# A nanobody against a Neptuniibacter glyoxalase-family protein

The target was a glyoxalase/bleomycin resistance protein/dioxygenase from Neptuniibacter, possibly a single domain: MDFEFYAQRVFVTGFTEAVEFYSKVFSREPEFSDQSLGWAEFNLGGAKLALERLDADSDEVKELVGRFVGISLQVEDVSQSYRELVEQGVKFTGEPEKQVWGGTLAHFSDPEGNVISLFSM

The starting binder was a nanobody (VHH): QVQLQESGGGLVQSGGSLRLSCAASRNSASILVAGWYRQAPGNQRELVASIRLFGTKYYVDSVKGRFTISRDIAENTVYLQMNSLNPEDTAVYYCKGLVSYDNKASFYWGKGTQVTVSS

This is the structural model for those sequences.
């Protein structure tokens, strides 16, 4: 049995706003996007981040939207990325913090509270 | 060339049922994300239901409880089960899908299938 990583799913209820947000953060358009189907894919260097729309009154919203997603995106310099993204209006849960393992870590939120991590060595 | 083809439309009395199918024209093509749309005369094409890659479904309010979207991955086919039909459901129904074929993916529309619900 061979496994291949396809995509990390990020759940949203405001699909158009989410596509705009992640396009801004990633400085690129999604590889695929369809608002009425509620599906978009961003290619992040061999792995994908997929935006998936949930119905706003779905029971799943409480569990799947506004969560710590648990992905880490590597950048060259987290402190520089932090300043650039804050200038663009992106919210972070705190300032970049140096870690005991030698890297620097920061976390940003999308408009619905989904949290994604940035790190650099 | 990849095409999507709808089938299962026709004439049915109010209260009846129909099952629409949407299939890709190539056996090795995979429908990853799909939706059913409809267009009544004089109206714009509008979404009815969608199914995403991992099975998450969405329905517009006017069809909730009456229509069910599903997918058979082995048959590479997307279905719309339409129950409790009424004359307002009369329209041409279209399938749209993100289809992967030969390591490329793109969105395609089907050619449509007519559904007519008589009173």

The target site comprised strand residues, including Phe32, Asp34, Trp39, Glu41, Glu52 and Arg53, helical Ser36 and Leu37, and loop residues such as Tyr6 and Asp55. Nanobody numbering is sequential. Nothing here was made or tested, and all structures and binding effects are predictions. Each round was compared with the working design, the best so far, initially a binder with no reliably modelled position on the target.

## The three binder loops

Bearing L53A/L98V, the round 1 binder was predicted to bind less strongly. These substitutions shortened leucines in CDR2 and CDR3, but neither version docked convincingly, so contacts could not explain the decline.

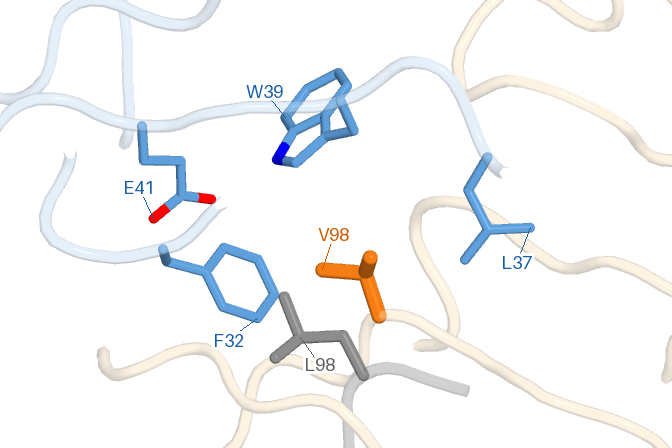
L98V near target Phe32, Leu37, Trp39 and Glu41, with the old side chain gray, the new one orange and target residues blue. Here and below, any dashes link polar atoms that lie close in one sampled model; the text goes by what most predictions agree on, which may be fewer bonds.

In round 2, the K104E change was neutral for predicted binding. Reversing this CDR3 charge left the placement uncertain, and the starting sequence was retained.

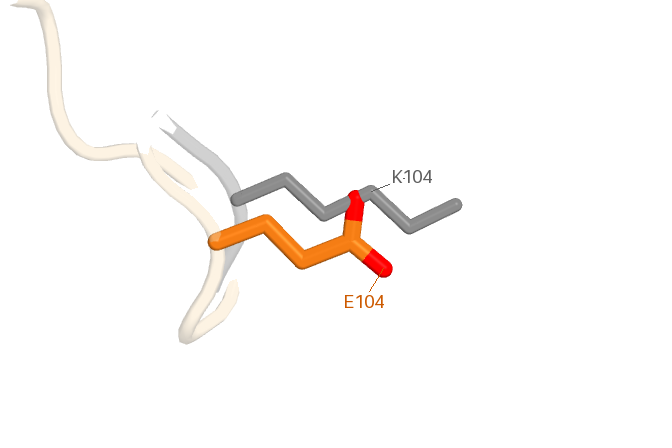
K104E, with no target residue near enough to draw.

Incorporating V33I/S106R in round 3 reduced predicted affinity. The pair enlarged a CDR1 side chain and added positive charge to CDR3, again without a dependable complex to interpret.

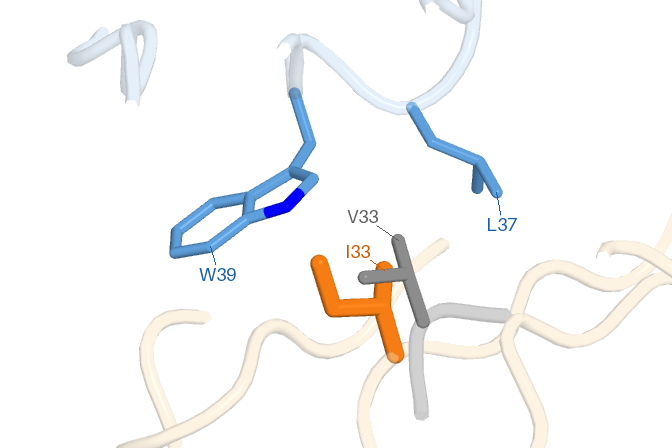
V33I beside target Leu37 and Trp39.

With L53P/A105K in round 4, predicted binding went up, and this became the working design. A credible complex appeared. Binder Pro53 in CDR2 lay against target Trp39, while Lys105 in CDR3 formed a salt bridge with target Glu41, hydrogen-bonded to Tyr6 and rested on Phe32, despite the like charge of nearby Lys48. Proline can stiffen a loop, and lysine offers a hydrocarbon stem with a charged tip. Either or both may have mattered.

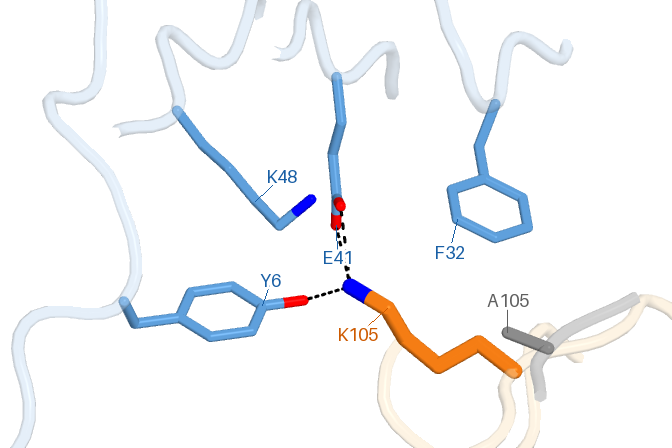
A105K among target Tyr6, Phe32, Glu41 and Lys48.

## Around target Leu37, Trp39 and Glu41

Bearing G35K/K105R, the round 5 binder was expected to bind far less strongly, and its placement became unreliable. Binder Gly35 in CDR1 had only grazed target Leu37, possibly leaving no room for lysine. Arginine kept the charge at 105, but its broader tip may have fitted poorly between target Glu41 and Lys48.

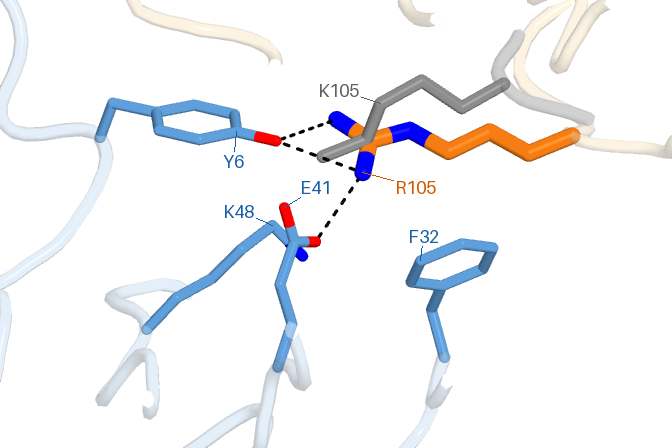
K105R with target Tyr6, Phe32, Glu41 and Lys48.

In round 6, the T56N/K105L change badly hurt predicted binding and left no trustworthy complex. Binder Thr56 in CDR2 had hydrogen-bonded to target Glu52. Leucine at 105 could supply neither of lysine's polar interactions, a plausible but unisolated cause.

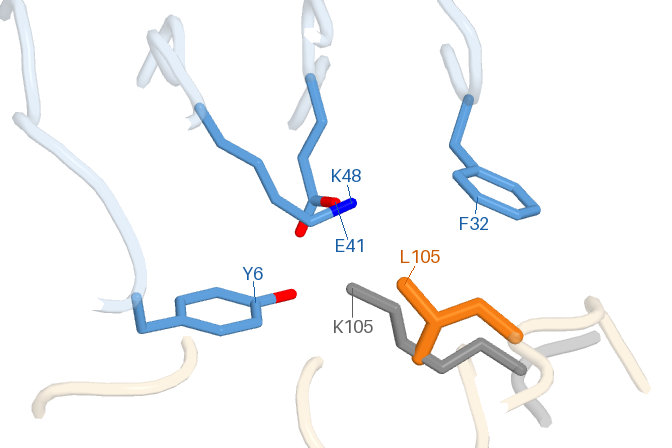
K105L with target Tyr6, Phe32, Glu41 and Lys48.

Incorporating S106A in round 7 left predicted affinity about the same. The CDR3 serine had no persistent target contact, whereas alanine brushed target Phe32, and binder Arg52 newly met target Gly38. These additions apparently counted for little, and the substitution was not kept.

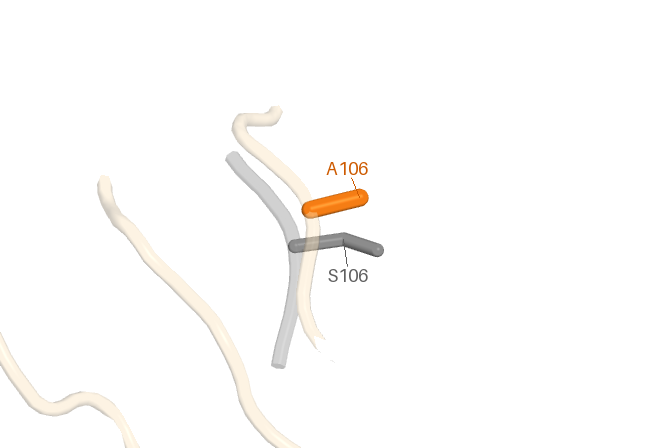
S106A, with no target residue within drawing range.

With G35S/S50D in round 8, predicted binding fell steeply, and the docking became uncertain. Binder Gly35 and the CDR2 residue Ser50 had both bordered target Leu37. Added bulk or a carboxylate may have been unwelcome beside that hydrophobic side chain.

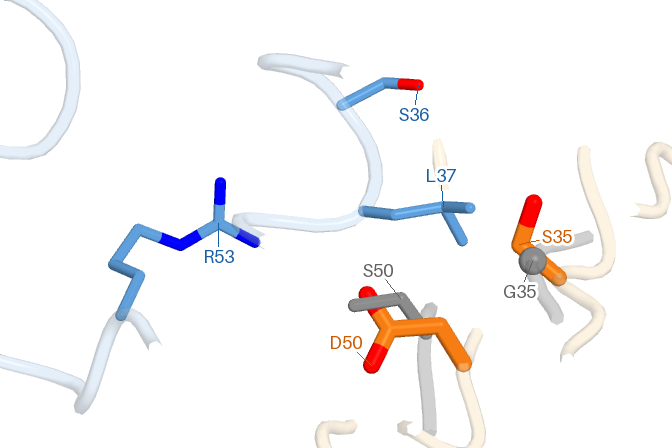
S50D/G35S near target Ser36, Leu37 and Arg53.

Bearing G35N/P53L, the round 9 binder was predicted to bind much less strongly and had no dependable placement. Restoring leucine removed the proline that had met target Trp39, while asparagine added bulk near Leu37. Every replacement of binder Gly35 had fared poorly, suggesting tight space, although each came with a second substitution.

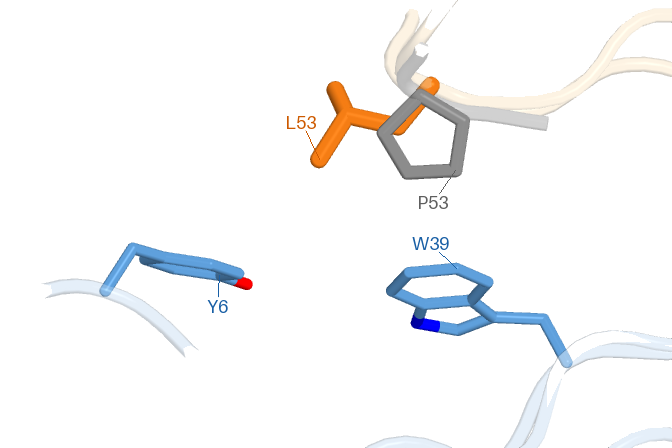
P53L beside target Tyr6 and Trp39.

In round 10, the V33A/T56V change severely hurt predicted binding, leaving no credible complex. Binder Val33 had bridged target Leu37 and Trp39, which alanine would cover less fully. Valine at 56 kept threonine's shape but lacked the hydroxyl for target Glu52.

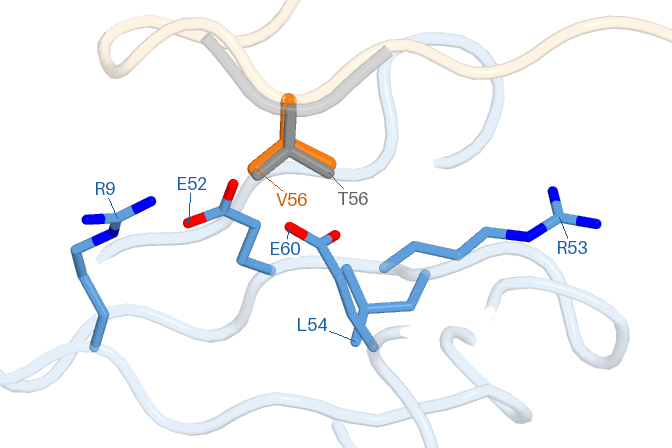
T56V near target Arg9, Glu52, Arg53 and Leu54.

Incorporating V33F/F107L in round 11 reduced predicted affinity and made the placement unreliable. Phenylalanine may have crowded the space that binder Val33 filled. In CDR3, Phe107 had spread across target Phe32, Ser33, Asp34 and Leu37, a surface that leucine might not span.

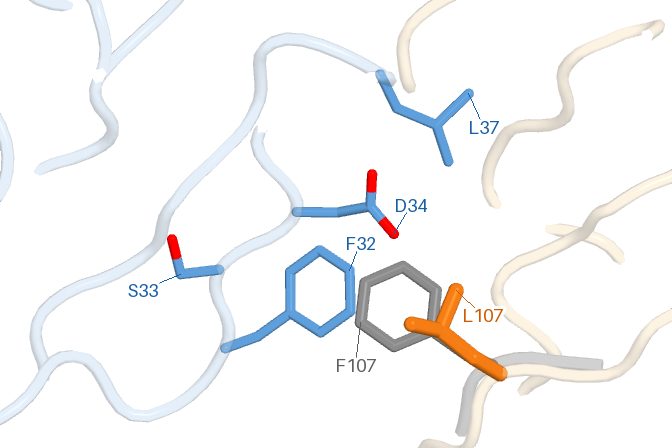
F107L against target Phe32, Ser33, Asp34 and Leu37.

## The interface rim and CDR2

With L32G/S100D in round 12, predicted binding rose sharply, and both substitutions entered the working design. Binder Leu32 in CDR1 had skimmed target Tyr6, whereas glycine made no lasting contact, nor did either residue at CDR3 position 100. Contacts did not explain the gain, though altered loop shape or charge might have contributed.

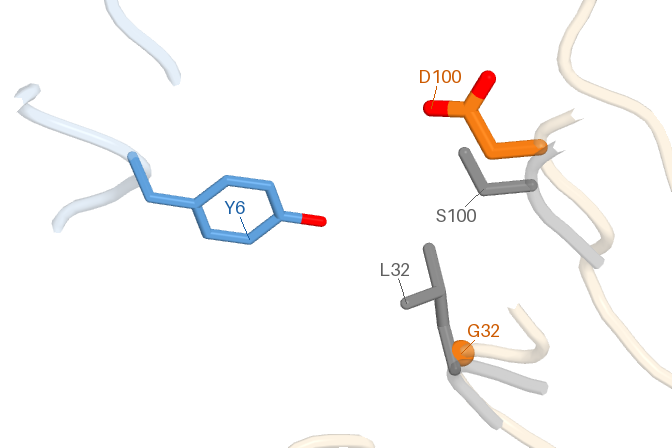
L32G/S100D, with target Tyr6.

Bearing R52S, the round 13 binder was predicted to bind far more strongly and became the working design. Binder Arg52 in CDR2 had hydrogen-bonded to the backbone of target Leu37 and leaned on Trp39 and Glu52, but sat near positively charged Arg53. Serine still touched Trp39 and Glu52 and added a hydrogen bond to the latter. Binder Ser50 gained a hydrogen bond to target Arg53, while binder Lys105 lost its bond to Tyr6. Relief of repulsion and crowding probably outweighed the lost bonds.

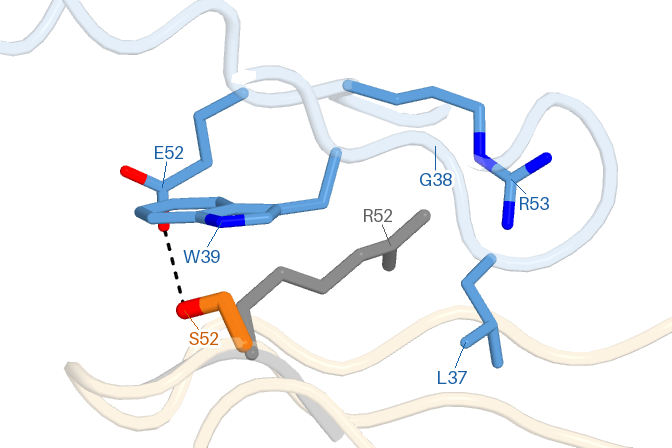
R52S among target Leu37, Gly38, Trp39, Glu52 and Arg53.

In round 14, the F54N/Y58L change greatly hurt predicted binding. Binder Phe54 had contacted target Tyr6, Arg9 and Trp39, but asparagine reached only Arg9. Binder Tyr58 had lain along target Arg53 and Asp55, and leucine kept only Asp55. Binder Ser50 also lost its contacts with Leu37 and Arg53. Removing both aromatic rings seemed to loosen CDR2.

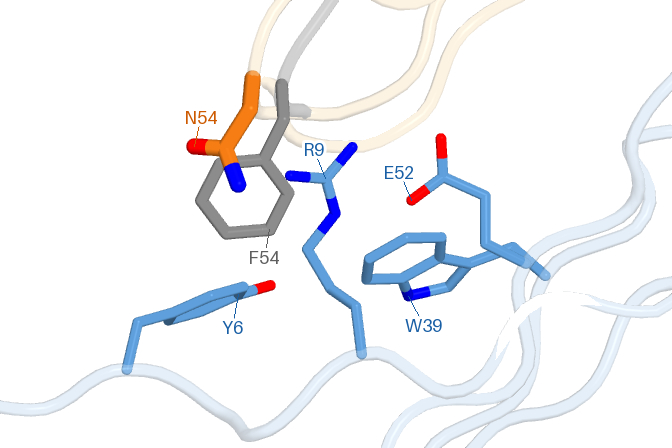
F54N with target Tyr6, Arg9, Trp39 and Glu52.

Incorporating P53V/T56N in round 15 lowered predicted affinity. Valine still met target Trp39, and asparagine still touched and hydrogen-bonded to Glu52. The contacts offered no explanation, although losing proline's backbone restraint was one possibility.

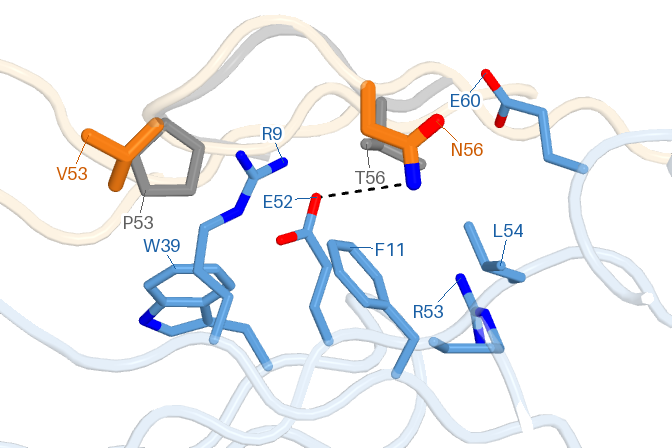
T56N/P53V near target Arg9, Phe11, Trp39, Glu52 and Arg53.

With F54Y in round 16, predicted binding stayed put, and phenylalanine was retained. Tyrosine preserved the contacts with target Arg9 and Trp39 but not Tyr6, suggesting that the ring sufficed and the hydroxyl brought no net benefit.

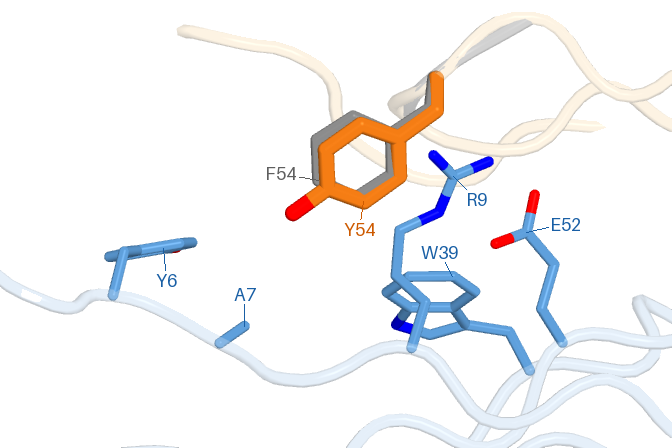
F54Y among target Tyr6, Ala7, Arg9, Trp39 and Glu52.

## CDR3 at target Phe32

Bearing L98R, the round 17 binder was predicted to bind less strongly. Like leucine, arginine lay against target Phe32, and it added a salt bridge to Glu41. However, binder Lys105 lost its own bridge to Glu41, binder Lys96 left Leu37, and binder Phe107 left Ser33. The new charge apparently displaced an existing partner and disturbed the loop.

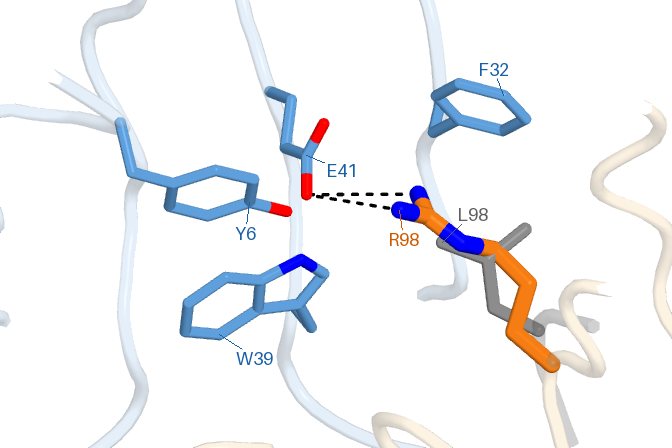
L98R near target Tyr6, Phe32, Trp39 and Glu41.

## The complete interface

The best design came from round 13 and carried L32G/R52S/L53P/S100D/A105K, with a confidently modelled interface and far better predicted binding than the start: QVQLQESGGGLVQSGGSLRLSCAASRNSASIGVAGWYRQAPGNQRELVASISPFGTKYYVDSVKGRFTISRDIAENTVYLQMNSLNPEDTAVYYCKGLVDYDNKKSFYWGKGTQVTVSS

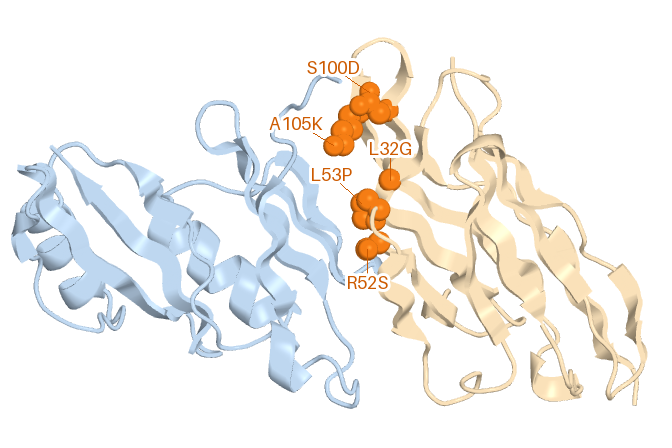
The final complex, with the target pale blue, the binder pale orange and side chains differing from the start as orange spheres.

The predictions favored close hydrophobic cover of target Leu37, Trp39 and Phe32, supplied by binder Val33, Pro53, Leu98 and Phe107, with an aromatic ring at 54. Near target Glu52 and Arg53, they favored small hydroxyl side chains at binder 50, 52 and 56, flanked by Tyr58. Binder Lys105, Lys96 and framework Lys64 paired with target Glu41, Asp34 and Asp55, respectively, while framework Tyr37 and Leu47 met target Ser36. Of these, Lys96 and the framework residues were never varied. Binder Gly32 and Asp100 were favored together, without steady contacts.

The clearest things to avoid, by prediction, were arginine at binder 52, beside target Arg53, and arginine at binder 98, competing for Glu41. Paired substitutions also cautioned against enlarging binder Gly35, resizing Val33, replacing Pro53, Thr56 or Lys105, and stripping aromatic rings from 54, 58 or 107.